The target is peptidase C15 from Bacillales, possibly just one domain of it: MTKILLTGFVPFLEYKINPTMQIVEKLNGEKMDGYEIEGRILSVDFQQSAQQLKQYIAETKPRIIISLGLAGGRFKITPERIAINIKDGEADNDGYTPVDESIYDDGVDAYITNLPIRNIVNRLCKEGYPAEISNTAGTYLSVFHMKTPSSITCRA

The starting binder is a 65-residue minibinder: MDIRYILQHPGPPPAKPSKKSGKNGPSSISVYIPAPDLSKKDEKAILRALIEVAEEHRKLREALQ

Backbone model:
Amino acid sequence: MTKILLTGFVPFLEYKINPTMQIVEKLNGEKMDGYEIEGRILSVDFQQSAQQLKQYIAETKPRIIISLGLAGGRFKITPERIAINIKDGEADNDGYTPVDESIYDDGVDAYITNLPIRNIVNRLCKEGYPAEISNTAGTYLSVFHMKTPSSITCRA
Amino acid sequence: MDIRYILQHPGPPPAKPSKKSGKNGPSSISVYIPAPDLSKKDEKAILRALIEVAEEHRKLREALQ
Repeated sequence: MTKILLTGFVPFLEYKINPTMQIVEKLNGEKMDGYEIEGRILSVDFQQSAQQLKQYIAETKPRIIISLGLAGGRFKITPERIAINIKDGEADNDGYTPVDESIYDDGVDAYITNLPIRNIVNRLCKEGYPAEISNTAGTYLSVFHMKTPSSITCRA
Repeated sequence: MDIRYILQHPGPPPAKPSKKSGKNGPSSISVYIPAPDLSKKDEKAILRALIEVAEEHRKLREALQ
């Protein structure tokens, strides 16, 4: 049985719910043509979430890791091409506010997915799910480039 | 749509590739979902499609070596 690690987050900031947590909880244990979903929830904690992910990978030994994030201002599903090895953003649930710190001290500056991201987006669109590739790096804030009210560029 | 949903959402930490895992180690992708409504019944189909494409790509790569 091939394992798929699916992760999401607890609620954070002023939000009462996090849809990624709801999705993960719903799909945990689902089986799909020889795959089994191992759902896990990460804390919104810059110091702990990477260690939690490492532990979950060791426990589940997955073939594929799918990490869900919430992008409230987007109207499409956006698989990320690139993840930047930087934590920077608003305070996490423990009040820690990192500025330009490395996530992995021994890591490279950026990690590009080795999954076929164009084919994934094309397949989702073909099946009627609006999707596009995101080339915007995620550091908590830099995915949206909106740290303060002065950074807001449009009204929805 | 509330513009606050464009602001700071925690993204998953990158899965650090192991130097020893080689090309056949776990693959990783971060996927951002839109806030208003990814229909709950659609998320299973969306993940199935993603997984199917990823596995077909892996099988093709193995066949070409």

The site is broad. The binder's strand, residues 27 to 33, pairs backbone to backbone with the target stretch from R63 to A71. Its second helix lies across hydrophobic target residues such as L27, I66, I120 and L124, with charged ones around the rim. Its N-terminal loop and first helix reach toward target F9, F12 and Y104.

Every structure and outcome here is a computed prediction, and nothing has been measured in an assay. Each mutant is compared with the parent, the best design so far, and its edits carry forward only if it takes over that role. Edited positions belong to the binder, and the residues they touch belong to the target.

## Mutant 1: the N-terminal end

Q: In the loop, I3 rests on C154, I6 grazes G72 and M146, and H9 lies against F12, Y15 and L70. K16, in the first helix, contacts Y104 and Y111 and pairs with D106. Should I3E/I6A/H9Q/K16R bind worse than the starting design?

A: No, it is predicted to bind better, and becomes the parent. Q9 sits against F9, F12, G69 and L70 and hydrogen-bonds to the L70 backbone. R16 keeps the D106 salt bridge, while E3 and A6 touch little. The new hydrogen bond may help, but the edits are not tested separately.

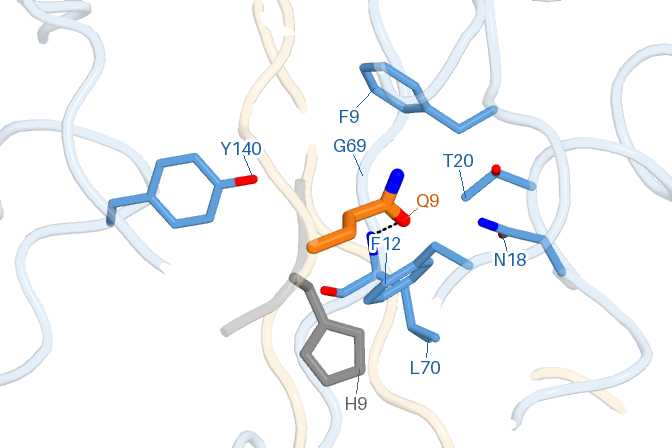
H9Q near target F9, F12, G69 and L70, with the old side chain gray, the new one orange and target residues blue. The close-ups each come from a single predicted structure, whose polar contacts are dashed; some don't hold up in repeat predictions, and the text doesn't count them.

## Mutant 2: two prolines and a serine

Q: Loop residue P10 touches F12 and V44, and P12 touches F9 and S67. On the strand, S28 contacts I65 and makes a backbone hydrogen bond with T113. Is predicted binding diminished in P10A/P12K/S28T?

A: Yes, diminished, so the parent stays. Neither A10 nor K12 finds a steady partner, T28 keeps only I65, and the binder shifts. The proline rings may supply both hydrophobic contact and loop stiffness.

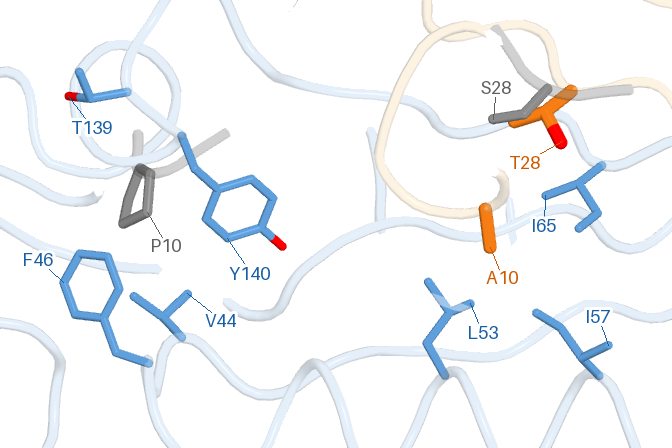
S28T and P10A, with target V44, F46, I65 and Y140.

## Mutant 3: position 58

Q: R58, in the second helix, lies against R63, another positive charge. Is R58K expected to increase affinity?

A: Yes, an increase is expected, and K58 carries forward. Lysine is still positive beside R63, but also reaches I64. Binder E55 now contacts R63, and binder E62 forms a salt bridge with it. The slimmer side chain probably leaves room for these acids to approach.

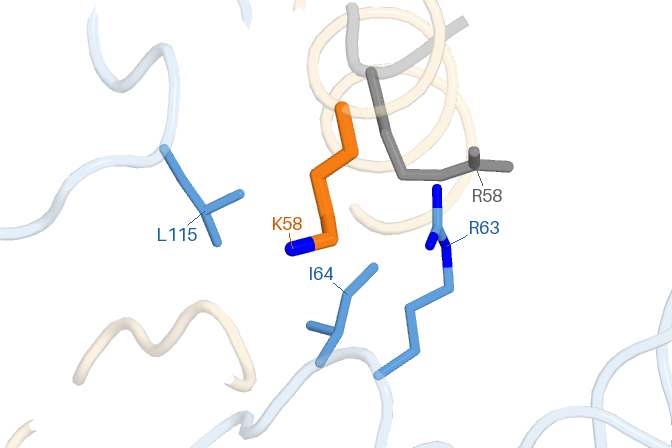
R58K with target R63, I64 and L115.

## Mutant 4: the start of the strand

Q: S27 pairs with the backbone of R63 and I65, hydrogen-bonds to N114 and touches L115. Is S27V predicted to be the better binder?

A: No, it is predicted worse and is set aside. Valine keeps the backbone pairing but loses N114 and L115, and the binder moves. Lacking a hydroxyl, it cannot replace serine's polar contact, a plausible cost in this parent.

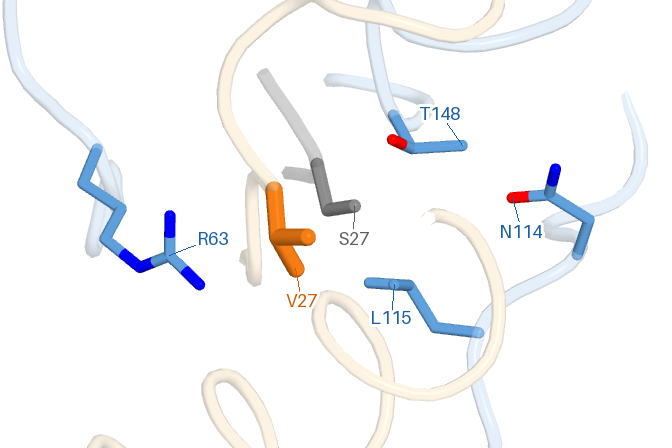
S27V with target R63, N114, L115 and T148.

## Mutant 5: positions 5 and 27

Q: Loop residue Y5 has no steady partner, and S27 still holds N114 and L115. True or false: Y5E/S27V would boost predicted affinity.

A: False; predicted affinity goes down, and the parent stands. E5 finds no partner either, and V27 again keeps only its backbone bonds. An acid away from the interface apparently does not make up for the valine.

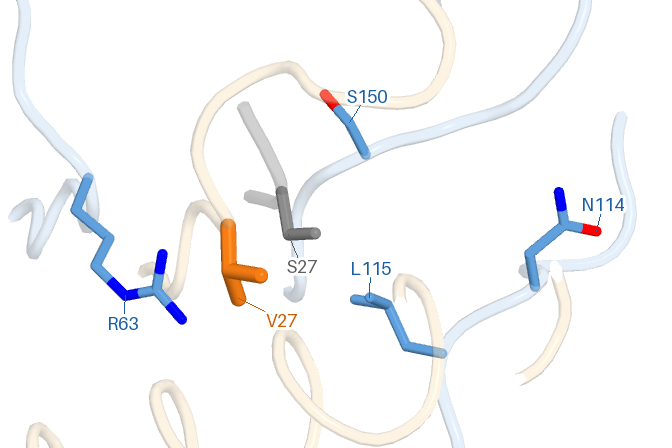
S27V with target R63, N114, L115 and S150.

## Mutant 6: both ends of the strand

Q: S27 has the same partners. In the loop after the strand, A35 brushes A71, G72 and R74, and P36 rests on P19. Should S27V/A35N/P36K bind worse than the parent?

A: No, it should bind better according to the model, and all three edits are kept. N35 contacts L70, while K36 has no steady partner. The binder resettles, bringing its I29 onto I120 and its V31 onto I77. Since S27V alone does worse, the loop edits probably make the difference, perhaps by letting the strand seat differently.

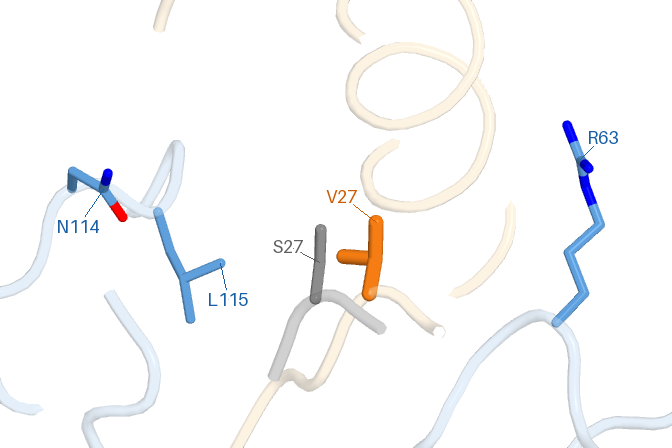
S27V with target R63, N114 and L115.

## Mutant 7: strand and second helix

Q: On the strand, S28 skims I65 and L115, and I33 contacts P19 and T20. In the helix, K44 touches L27 and pairs with E30, while E55 hydrogen-bonds to Y35 and pairs with R63. Is predicted binding diminished in S28M/I33F/K44V/E55W?

A: Yes, diminished, and the edits are dropped. M28 reaches I65, F33 turns to I23 and L68, and V44 makes only glancing contact. W55 lies on Y35, R63 and I64 but gives up both polar bonds. That may be the costly trade, though no single edit can be blamed.

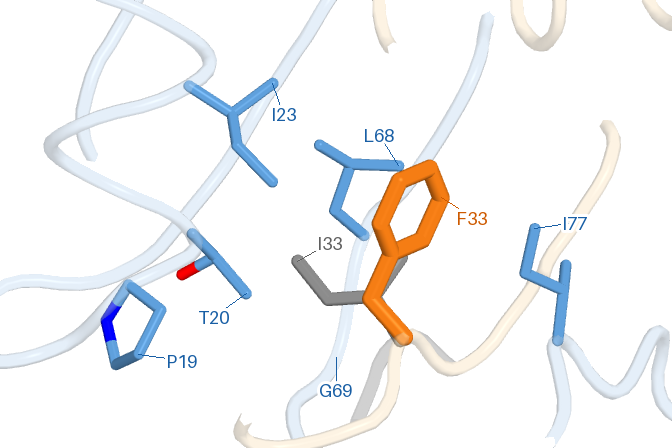
I33F with target P19, T20, I23 and L68.

## Mutant 8: positions 32, 43 and 47

Q: Strand residue Y32 lies on G69, A71 and E80. In the helix, E43 touches I23 and pairs with K26, and L47 nestles among L6, L27, M32, I37 and I66. Is Y32I/E43I/L47W expected to increase affinity?

A: No; a large decrease is expected, so the parent stays. I32 keeps tyrosine's partners, and I43 trades the salt bridge for packing. W47 gains I4 but loses L6 and I66, and the binder shifts. Tryptophan may be too bulky for this pocket, although the other edits could contribute.

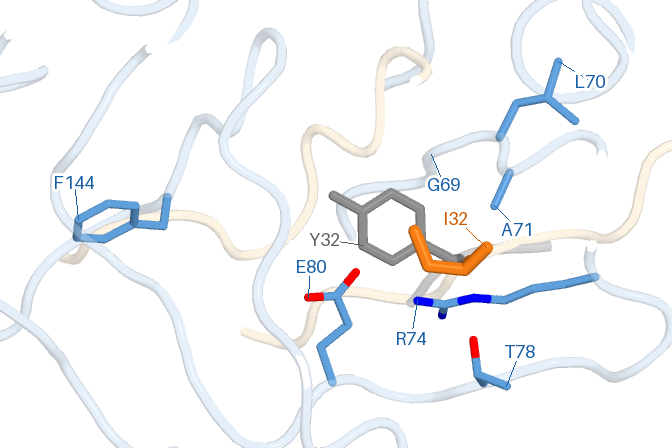
Y32I with target G69, A71, T78 and E80.

## Mutant 9: both helices

Q: P17, in the first helix, has no steady partner. E43 and K44 touch I23 and L27 respectively, and form salt bridges with K26 and E30. Is P17L/E43A/K44A predicted to be the better binder?

A: Yes, predicted better, making it the new parent. L17 grazes C154 and R155, A43 fits against I23 and L27, and A44 makes little contact. Both salt bridges prove dispensable in this combination. Alanine favors helices and may sit more easily on this hydrophobic patch.

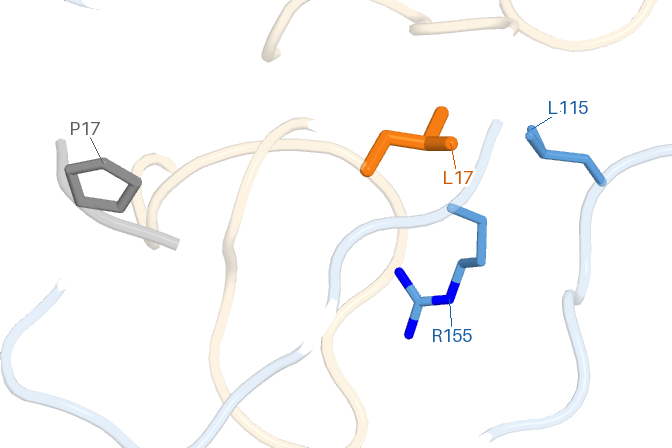
P17L with target L115 and R155, the old binder overlaid on the new pose.

## Mutant 10: positions 8, 27 and 32

Q: Loop residue Q8 touches F144. On the strand, V27 makes only backbone bonds, and Y32 lies on G69, A71 and E80. True or false: Q8P/V27F/Y32F would boost predicted affinity.

A: False; it goes down in the prediction, and the parent stands. P8 moves to F12 and V44, F27 adds L115, and F32 adds L70. The binder shifts, but these contacts do not explain the decline.

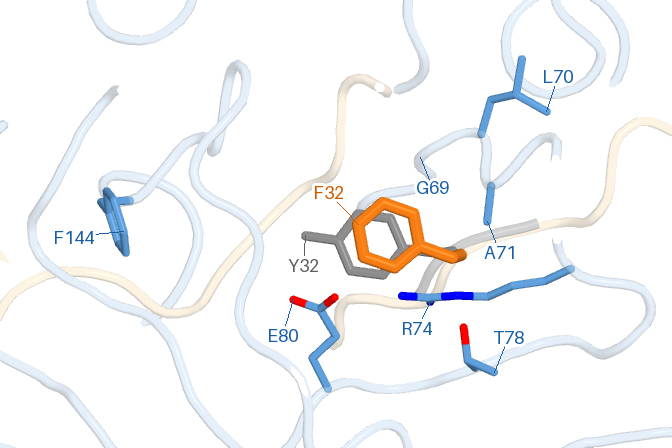
Y32F with target G69, L70, A71 and E80.

## Mutant 11: three similar side chains

Q: Loop residue E3 has no steady partner. L38, just before the second helix, touches I23 and makes a backbone hydrogen bond with K26. K59, within that helix, brushes R63. Should E3Q/L38V/K59R bind worse than the parent?

A: No, it is predicted to bind about the same, and is not adopted. V38 preserves leucine's contacts, while Q3 and R59 hold nothing steadily, which probably explains the tie.

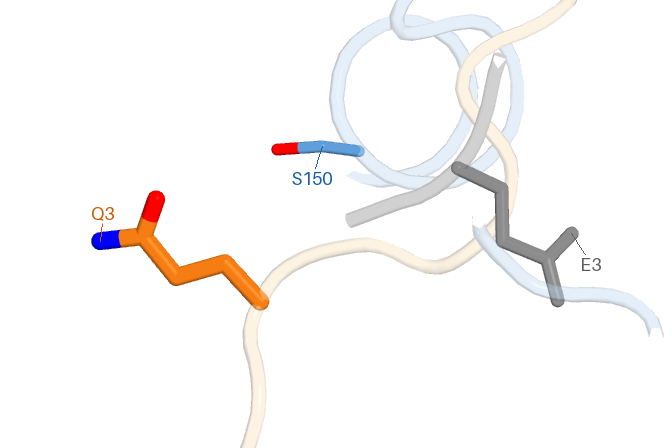
E3Q with target S150, the old binder overlaid on the new pose.

## Mutant 12: positions 38 and 53

Q: L38 still contacts I23 and K26. In the second helix, V53 lies against P116, N119, I120 and R123. Is predicted binding diminished in L38Y/V53I?

A: No; it is enhanced, and both edits carry forward. Y38 keeps the same partners, and I53 retains just I120 and R123. The binder shifts, bringing its A49 onto R123. Larger side chains may fill these spots better, but the contacts offer no clear explanation.

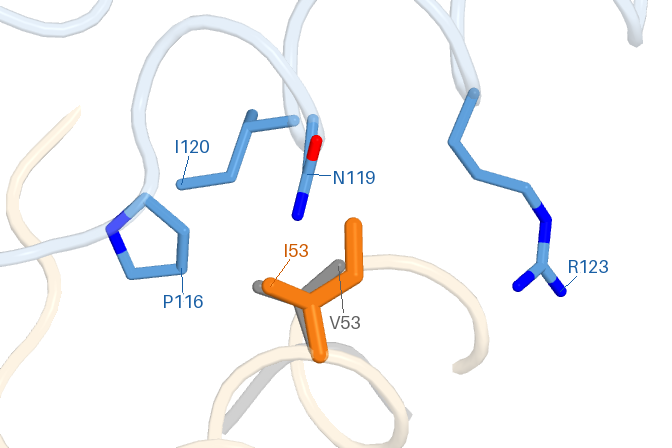
V53I with target P116, N119, I120 and R123.

## Mutant 13: positions 7 and 14

Q: Loop residue L7 rests on Y140, and P14, in the first helix, now has no steady partner. Is L7F/P14L expected to increase affinity?

A: No; little change is expected, so the parent stays. F7 adds F12 and L13, and L14 finds V143. Extra hydrophobic contact seems to count for little in a segment whose partners keep changing.

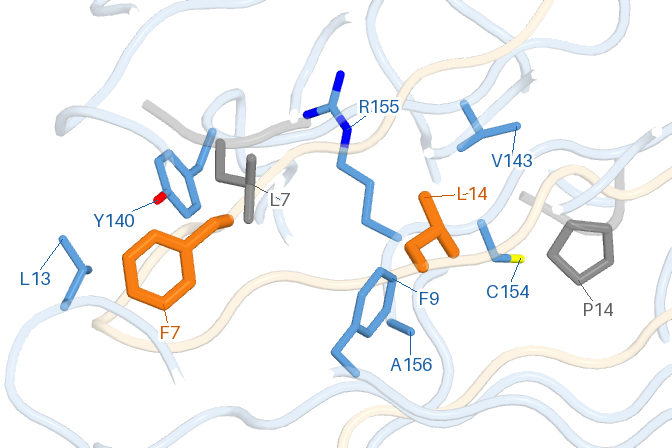
L7F and P14L with target L13, Y140 and V143, the old binder overlaid on the new pose.

## Mutant 14: first helix and strand

Q: P14 is unengaged, and S28 skims I65, S67 and L115. Y32 covers G69, L70, A71 and E80, and I33 touches P19 and T20. Is P14W/S28R/Y32F/I33V predicted to be the better binder?

A: No, predicted comparable, and it is not kept. W14 grazes L53, R28 reaches I65, and F32 matches tyrosine's contacts. V33 loses its side-chain packing but keeps its backbone bonds. The intact strand pairing may be why so much change is tolerated.

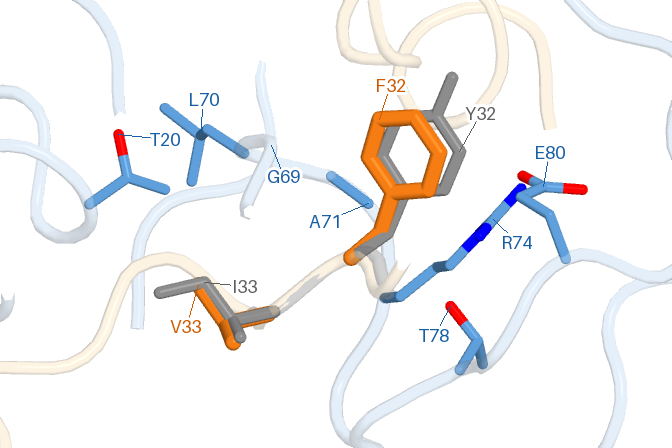
Y32F and I33V with target T20, G69, A71 and E80.

## Mutant 15: positions 3, 8 and 54

Q: In the loop, E3 is unengaged and Q8 brushes T139 and L141. A54, in the second helix, sits against I64. True or false: E3R/Q8N/A54E would boost predicted affinity.

A: False; predicted affinity falls, and the parent stands. R3 and N8 touch little. E54 only skims I64, L115 and P116, and the binder shifts. A charge facing these hydrophobic residues is the likeliest cost, though it is not tested alone.

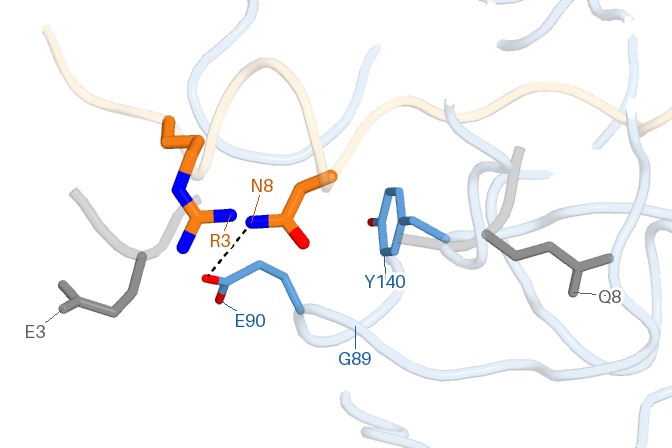
Q8N and E3R with target G89, E90 and Y140, the old binder overlaid on the new pose.

## Mutant 16: positions 11, 14 and 44

Q: Loop residue G11 grazes L53, P14 is unengaged, and A44, in the second helix, brushes L27 and M32. Should G11T/P14L/A44K bind worse than the parent?

A: No, the prediction is about level, and the parent stays. T11 and L14 touch little. K44 contacts L27 and M32 and restores the E30 salt bridge, again suggesting that this charge pair is optional.

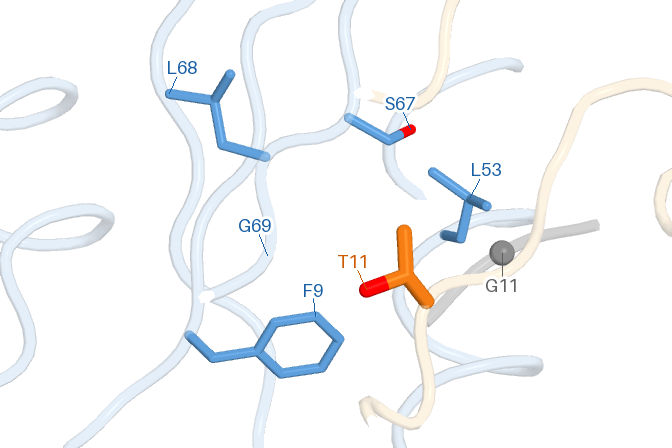
G11T with target F9, L53, S67 and L68.

## What the target wants

The best design overall is mutant 12, predicted to bind far better than the start, with a confidently modelled interface: MDERYALQQPGPPPARLSKKSGKNGPVSISVYIPNKDYSKKDAAAILRALIEIAEEHKKLREALQ

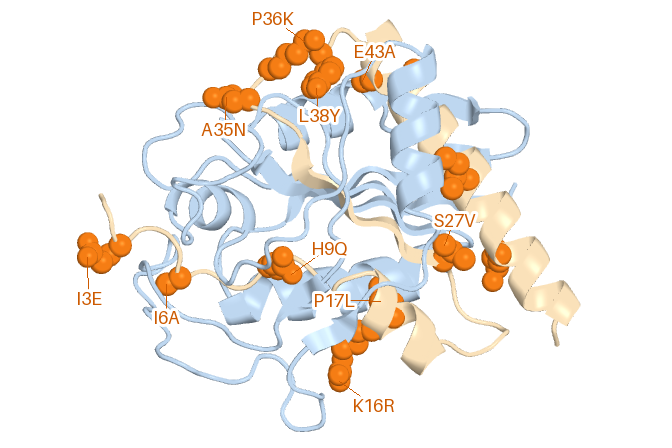
The final complex, with the target pale blue, the binder pale orange and side chains that differ from the start as orange spheres.

The predictions favor a strand that pairs with the target backbone from R63 to A71, with hydrophobic binder residues I29 and V31 facing I66, L115, I77 and I120, and an aromatic ring at position 32.

On the second helix, they favor aliphatic side chains at binder positions 46, 47, 50, 51 and 53, and alanine at 43 and 54. Target R63 is best met by binder E55 and E62, with lysine at 58. The binder's N-terminal contacts vary, and adding bulk there brings no predicted gain.

Tryptophan at 47 or 55, glutamate at 54 and removal of prolines 10 and 12 are worth avoiding, though each appears only alongside other edits. Valine at 27 depends on context: it is predicted to hurt alone, yet belongs to the best design together with N35 and K36.